User: What is the target?

Expert: It is DNAJC24 isoform 5 from Catarrhini, possibly just one domain of the protein.

User: The binder is a nanobody, numbered sequentially along its chain. Where does it sit?

Target: MMAVEQMPKKDWYSILGADPSANISDLKQKYQKLILMYHPDKQSTDVPAGTVEECVQKFIEIDQAWKILGNEETKREYDLQRCGS

Starting nanobody: QVQLVESGGGLVQAGGSLRLSCAASGFTDDANIMAWYRQAPGKEREWVAAITSEGDYTRYADSVKGRFTISRDNAKNTVYLQMNSLKPEDTAVYYCNVLIFDPSRGLYDYWGQGTQVTVSA

Modelled complex:
């Protein structure tokens, strides 16, 4: 469990490319586009994906962000820890 | 029980068109991405196209871009693949796929049984 002062610089909102004020509907839209961009099976030349290893790492990060931000209770707990107050 | 039922496959001459449908039922989560895959004899299954839950974002494999169009009708829980300018190399079994993204269960998918598309020279 991460202490408030040790929270990573890159938070789960930034992983989804979202504003911290985003609601779950907005976060769902951002998550879906990122999943399609980095899904290992759905690659094409018109979307920058990097190496296979880089895509897999991005995909894992995006899924981790969704596990926290895609549920109201876990999102609320994260938001409280994030603010420190 | 999740069910995906593909239809619309068949035999068509090169340059022709087909429209595939996939009717989905049995899942309660509206948060899903639907996709088409295909598998030709002796080859690995390959992704063809995908569409987001609201239908507002689509992606295509390079081999079909400009010729195929994915769409969905959420009132009917159905995804479509309009295939134009068909080529013999498009011959394959086409599979419908739904990817459900549930924060507590993670990514989970289901597959249809497939529909055959055969494009004659």
């Amino acid at each position: 469990m991460m202490a408030v002062e040790q929270m990573p610089k890159k938070d789960w909102y930034s992983i989804l490319g979202a504003d911290p004020s985003a609601n779950i509907s907005d976060l769902k839209q951002k998550y879906q586009k990122l999943i399609l961009m980095y899904h290992p099976d759905k690659q094409s030349t018109d979307v920058p994906a990097g190496t296979v290893e880089e895509c897999v790492q991005k995909f894992i990060e995006i899924d981790q962000a969704w596990k926290i931000l895609g549920n109201e209770e876990t999102k609320r707990e994260y938001d409280l820890q994030r603010c420190g107050s | 029980q999740v069910q995906l039922v593909e239809s619309g496959g068949g035999l068509v001459q090169a340059g022709g068109s087909l429209r595939l449908s996939c009717a989905a039922s049995g899942f309660t989560d509206d948060a899903n991405i639907m996709a088409w895959y295909r598998q030709a004899p002796g080859k690995e299954r390959e992704w063809v196209a995908a569409i987001t839950s609201e239908g507002d974002y689509t992606r295509y494999a390079d081999s079909v871009k400009g010729r195929f169009t994915i769409s969905r009708d959420n009132a009917k829980n159905t995804v479509y693949l309009q295939m134009n300018s068909l080529k013999p190399e498009d011959t394959a079994v086409y599979y419908c796929n739904v990817l459900i993204f549930d924060p507590s269960r993670g990514l989970y998918d289901y597959w249809g049984q497939g529909t055959q598309v055969t494009v004659s020279a």

Expert: It covers two helical stretches of the target, around K28 to M37 and F59 to G70, and the loop from H39 to V47. All structures and binding effects here are computed estimates that only experiments could confirm.

User: Can I order T52H with F101Y for the first round without worrying about losing binding?

Expert: No, predicted binding drops sharply, and no reliable pose emerges. In the parent, the best design so far, CDR2's T52 rests on target Q32, and CDR3's F101 on target K28, Y31, Q32 and W66. Both replacements are larger, so either might crowd the interface.

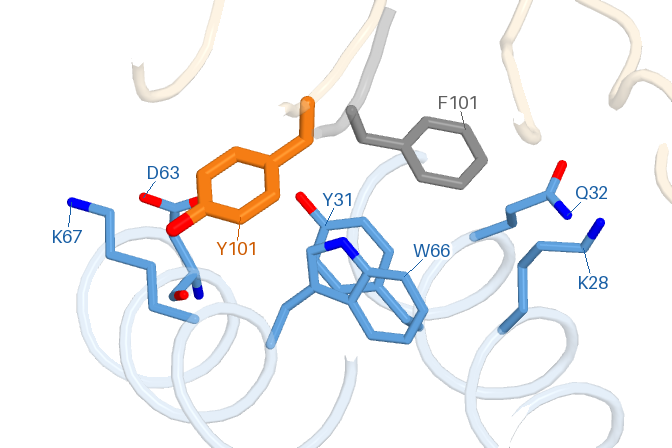
F101Y overlaid on the parent's pose near target Y31, Q32 and W66, with the old side chain gray, the new orange and the target blue. Here and below, any dashes link polar atoms that lie close in one sampled model; the discussion ignores those that don't recur across predictions.

User: Briefly: F101L and binding?

Expert: It improves predicted binding and becomes the parent. Leucine gives up the ring's packing on target K28 and W66, but still touches Y31 and Q32 and keeps the backbone hydrogen bond to W66. Binder I33 shifts from target Q32 to I35. A smaller hydrophobic group may let the loops settle better.

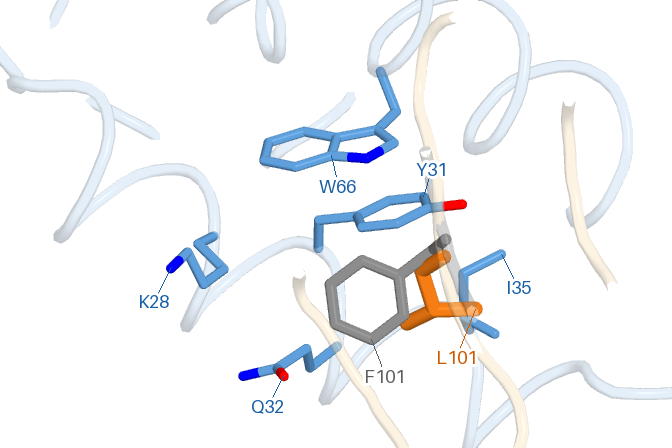
F101L beside target K28, Y31, Q32, I35 and W66.

User: Does G55L cost us anything in binding?

Expert: No cost; predicted binding holds. This CDR2 glycine has no lasting contact, while leucine reaches target Q29. That brings no clear benefit, so the parent stays.

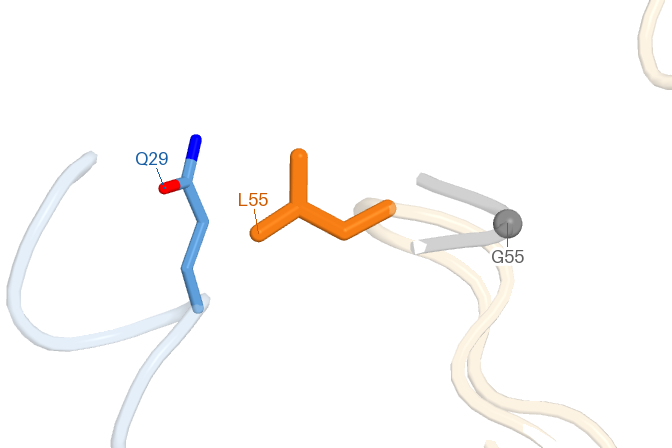
G55L beside target Q29.

User: Evaluate A31N with I33L: better binder, worse binder, or equivalent?

Expert: A better binder, as modelled, and the new parent. In CDR1, asparagine keeps alanine's contact with target K28 and turns simple packing on Q32 into a hydrogen bond. Leucine retains isoleucine's hydrophobic contacts with target I35 and L36 and adds Q32. Either mutation could be responsible.

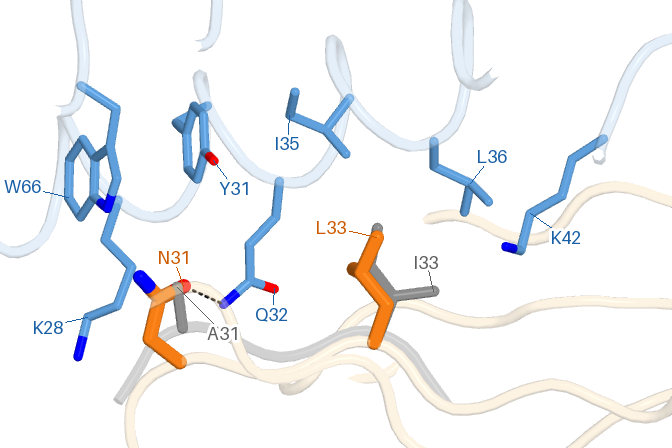
A31N and I33L near target K28, Q32, I35 and L36.

User: True or false: compared with the parent, D56A with R59G changes binding very little.

Expert: False; predicted binding deteriorates severely. In CDR2, D56 only grazes target Q29, and alanine makes no stable contact. R59, however, hydrogen-bonds to the target backbone at L36, M37 and K42, bonds to S44 and forms a salt bridge with D46. Glycine merely brushes L36, making the lost arginine the likelier cause.

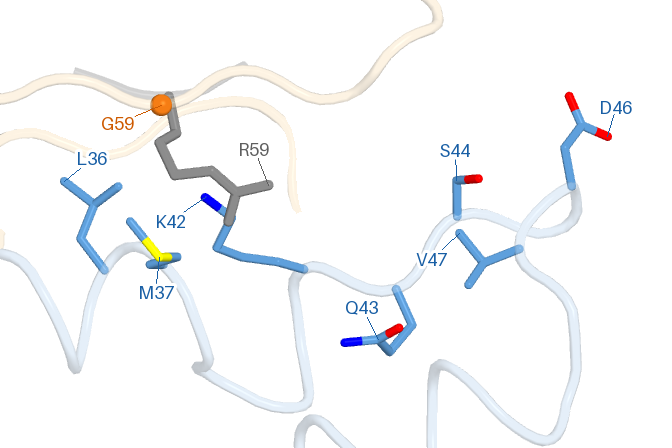
R59G near target L36, M37, K42, S44 and D46.

User: State whether N32Q with Y57H is favourable or unfavourable for binding.

Expert: Neither; the prediction looks neutral, and the parent stays. Binder position 32 in CDR1 hardly touches target Q32 with either amide. In CDR2, Y57 lies against target K33, L36 and M37, whereas histidine keeps only K33. A smaller ring seems tolerable there.

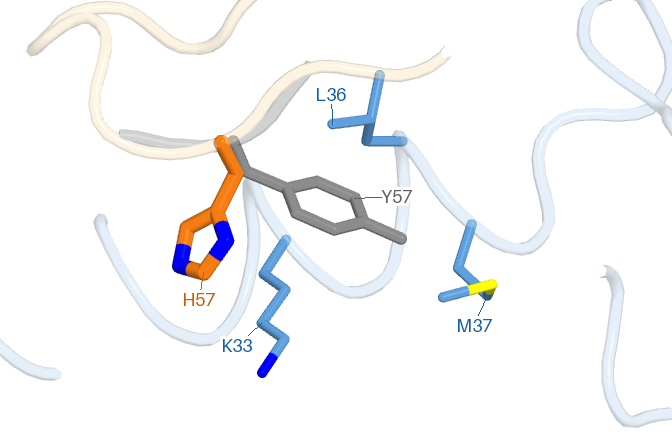
Y57H beside target K33, L36 and M37.

User: Can I order L33R with S104Y without risking binding?

Expert: No, binding is predicted to fall steeply, with no dependable pose. L33 sits on target Q32, I35 and L36, a largely hydrophobic patch that probably suits a charge poorly. CDR3's S104 only skims target N71, though a bulky tyrosine there could also contribute.

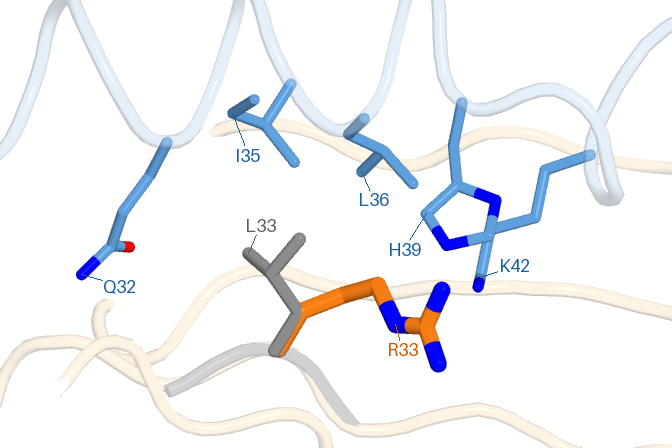
L33R overlaid on the parent's pose near target Q32, I35 and L36.

User: Briefly: R59D and binding?

Expert: It impairs predicted binding. Aspartate forms a salt bridge with target K42, but arginine's bonds to the target backbone, S44 and D46 disappear. Framework Y37 also switches its hydrogen bond from target K42 to D41. One new charge pair apparently cannot replace arginine's network.

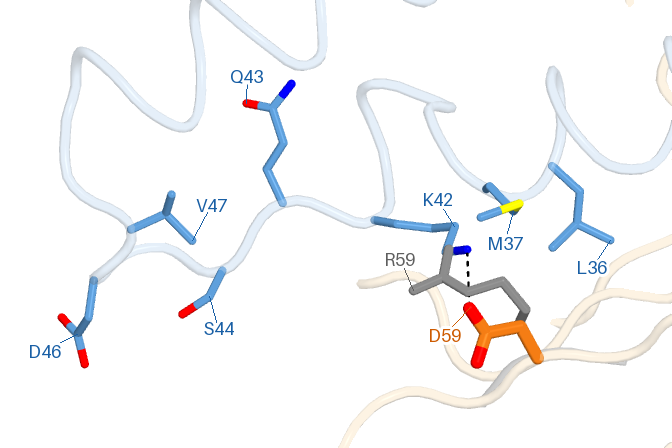
R59D near target L36, M37, K42, S44 and D46.

User: Does N31M cost us any binding?

Expert: No, binding is expected to hold, and the parent stays. Methionine trades the hydrogen bond to target Q32 for broader packing across K28, Y31, Q32 and W66, while binder L101 loses its backbone bond to W66. Gains and losses seem to cancel.

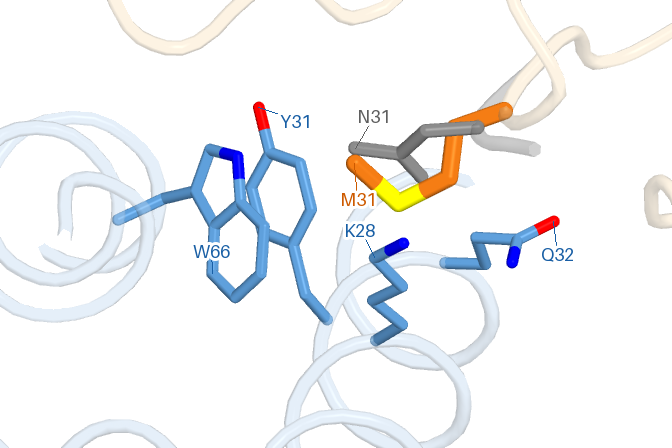
N31M beside target K28, Y31, Q32 and W66.

User: Evaluate Y57R: better, worse, or equivalent?

Expert: A much worse binder in the prediction, with no trustworthy pose. Tyrosine covers target K33, L36 and M37, and arginine would bring a positive charge beside that lysine. Since histidine is tolerated, charge or shape probably matters more than the lost packing.

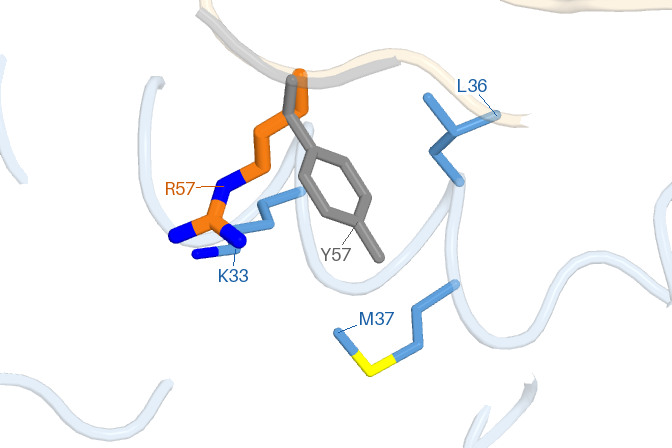
Y57R overlaid on the parent's pose beside target K33, L36 and M37.

User: True or false: N31D with L107I changes binding very little.

Expert: True, as computed, so neither is kept. Aspartate forms a salt bridge with target K28 but lacks asparagine's hydrogen bond to Q32. In CDR3, isoleucine keeps leucine's contact with target F59 and adds D63. Binder L101 loses its backbone bond to target W66.

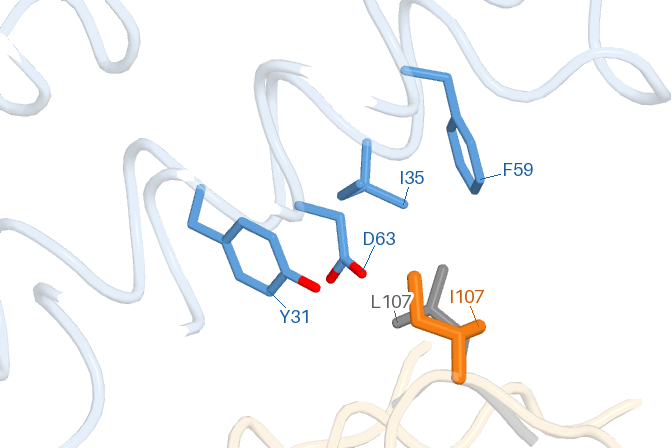
L107I near target Y31, I35, F59 and D63.

User: State whether Y57K with L101K is favourable or unfavourable.

Expert: Strongly unfavourable in the model, which finds no convincing pose. Lysine 57 would put a positive charge by target K33, echoing Y57R. Lysine 101 would put another where leucine packs against target Y31 and Q32. Either could be disruptive.

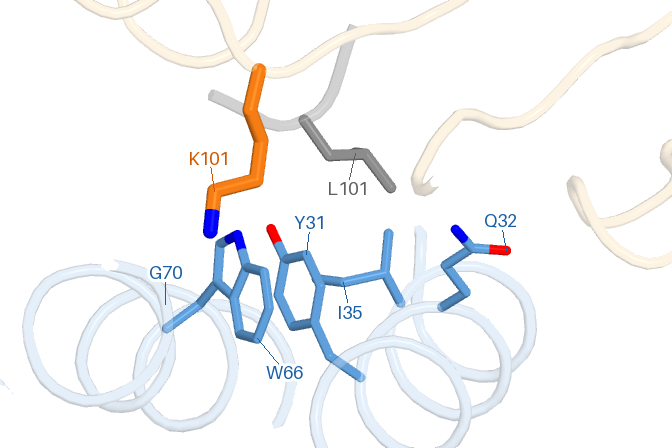
L101K overlaid on the parent's pose near target Y31, Q32 and W66.

User: Can I order N31D with G55L without worrying about binding?

Expert: Yes, predicted binding improves, and this becomes the parent. Aspartate adds a salt bridge to target K28 while keeping the hydrogen bond to Q32, and leucine reaches Q29, which glycine does not. Binder E54 also gains contacts with target S25, K28 and Q32. Neither mutation helps in its earlier setting, so the benefit may depend on the combination.

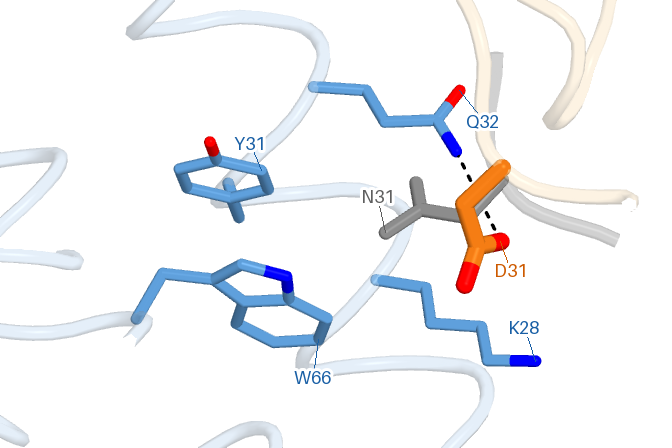
N31D beside target K28, Y31, Q32 and W66.

User: Briefly: Y57K with L107I?

Expert: It badly impairs predicted binding, leaving the pose uncertain. L107 packs against target F59 and D63, and isoleucine is tolerated there alongside N31D. Suspicion therefore falls on exchanging tyrosine for lysine next to target K33.

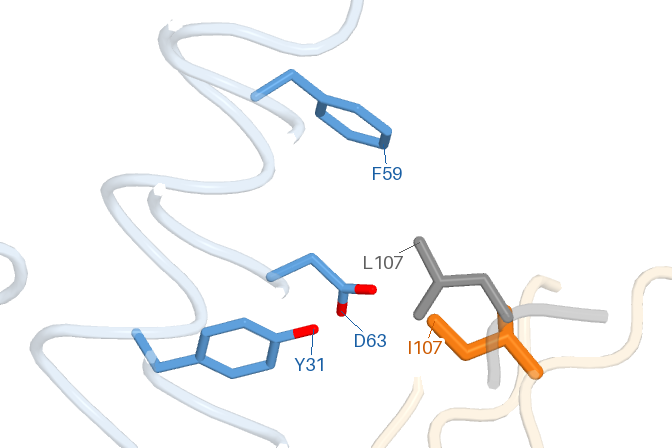
L107I overlaid on the parent's pose near target Y31, F59 and D63.

User: Does D31N with L107Y cost us anything?

Expert: Yes, some predicted binding is lost. Asparagine keeps the bond to target Q32 but drops the K28 salt bridge, although binder D30 and E54 now pair with that lysine. Tyrosine adds hydrogen bonds to target Y31 and D63, while binder L101 loses contact with target Q32 and I35. The larger ring may displace L101, but the two effects cannot be separated.

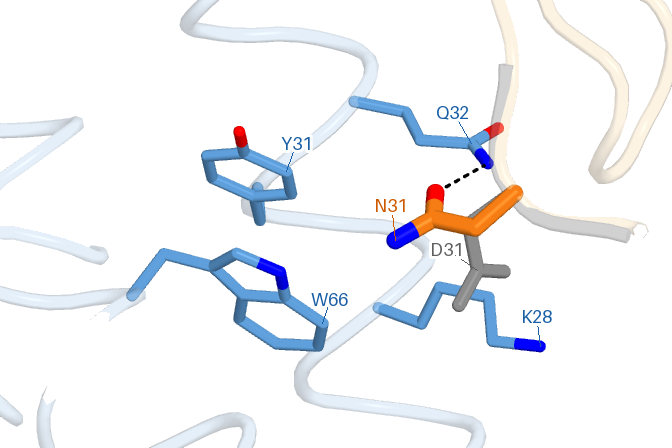
D31N beside target K28, Y31, Q32 and W66.

User: Evaluate Y57R with S104D: better, worse, or equivalent?

Expert: Far worse, as predicted, with no credible pose. Arginine again replaces the ring on target K33, L36 and M37, which is damaging even alone. S104 hydrogen-bonds to target N71 in this parent, but aspartate's own effect remains unknown.

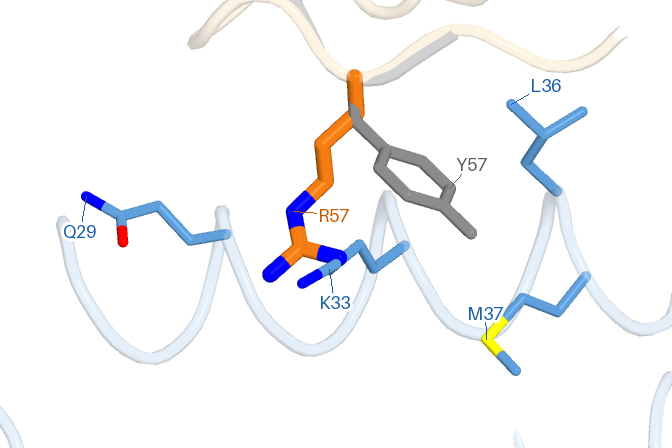
Y57R overlaid on the parent's pose near target Q29, K33, L36 and M37.

User: True or false: L55R with L99Q changes binding very little.

Expert: False; modelled binding deteriorates greatly. Arginine loses leucine's contact with target Q29. In CDR3, L99 just brushes target H39, and glutamine only grazes I35, H39 and K42. Binder D31 also loses its bond to target Q32. These modest changes do not fully explain so large a drop.

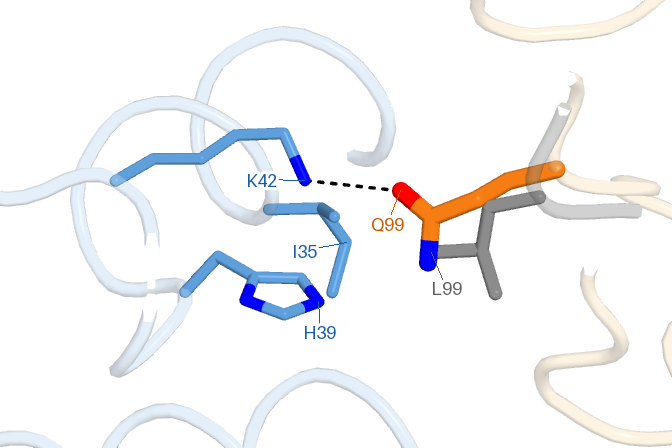
L99Q near target I35, H39 and K42.

User: State whether L101P with P103F is favourable or unfavourable.

Expert: Very unfavourable, by prediction. Proline 101 keeps only target Y31, losing Q32 and I35. Phenylalanine 103 stays on target W66 but swaps G70 for K67. Binder D31 loses its bonds to target K28 and Q32. Moving a rigid proline plausibly reshapes CDR3 and shifts its neighbours.

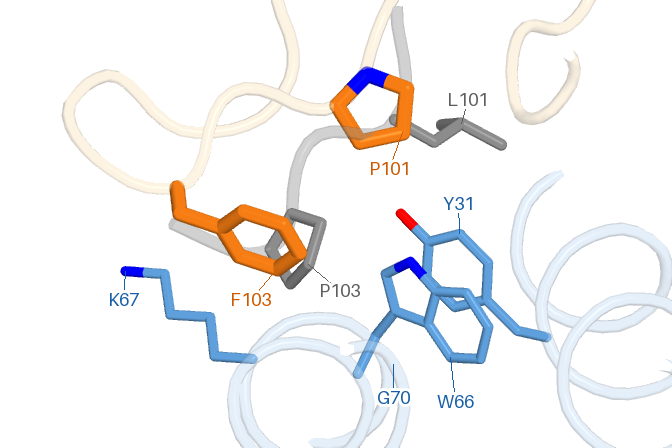
L101P and P103F near target Y31, W66, K67 and G70, with the parent laid onto the new pose.

User: Can I order A35D with L107M without losing binding?

Expert: Yes, binding should hold steady in the model, and the parent stays. Binder A35, in CDR1, scarcely touches target K42. Aspartate forms a salt bridge with it, but binder Y37 and A50 stop packing there. Methionine retains target F59 and D63 and adds I35. It looks like an even exchange.

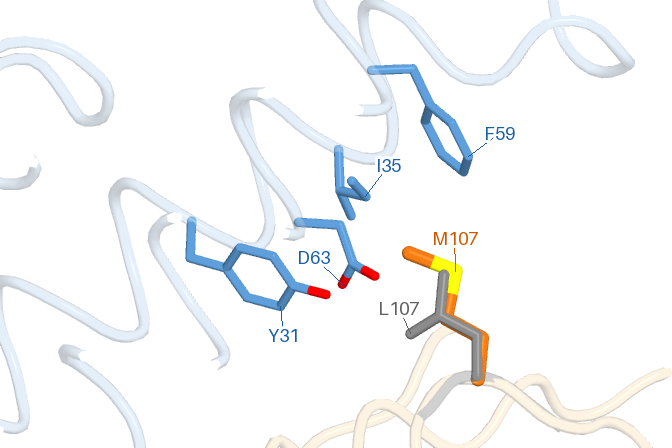
L107M beside target Y31, I35, F59 and D63.

User: Which design is best overall?

Expert: The one carrying A31D, I33L, G55L and F101L. It is predicted to bind far better than the start, with a confidently modelled interface.

Its sequence is: QVQLVESGGGLVQAGGSLRLSCAASGFTDDDNLMAWYRQAPGKEREWVAAITSELDYTRYADSVKGRFTISRDNAKNTVYLQMNSLKPEDTAVYYCNVLILDPSRGLYDYWGQGTQVTVSA

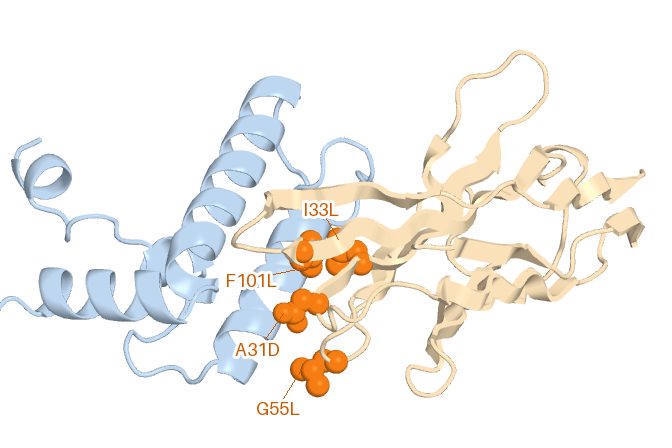
The final complex, with the target pale blue, the binder pale orange and side chains that differ from the start as orange spheres.

User: What does this target want from a binder?

Expert: The predictions favour arginine at binder position 59, bonding to the target backbone, S44 and D46. Framework Y37, W47, Y60, D62 and K65 support it along the same target loop.

On the helices, they favour leucine at binder positions 33 and 101, against target Y31, Q32, I35 and L36, and a ring at 57 over target K33. Aspartate at binder 31, facing target K28, does best together with leucine at 55 against target Q29, while binder S53 and E54 hydrogen-bond to target Q32. Binder 107 accepts leucine, isoleucine or methionine against target F59.

They argue most clearly against replacing binder R59 or putting arginine, and probably lysine, at 57. From paired mutations only, they also caution against positive charges at binder 33, 55 or 101, tyrosine at 107, and moving the proline in CDR3.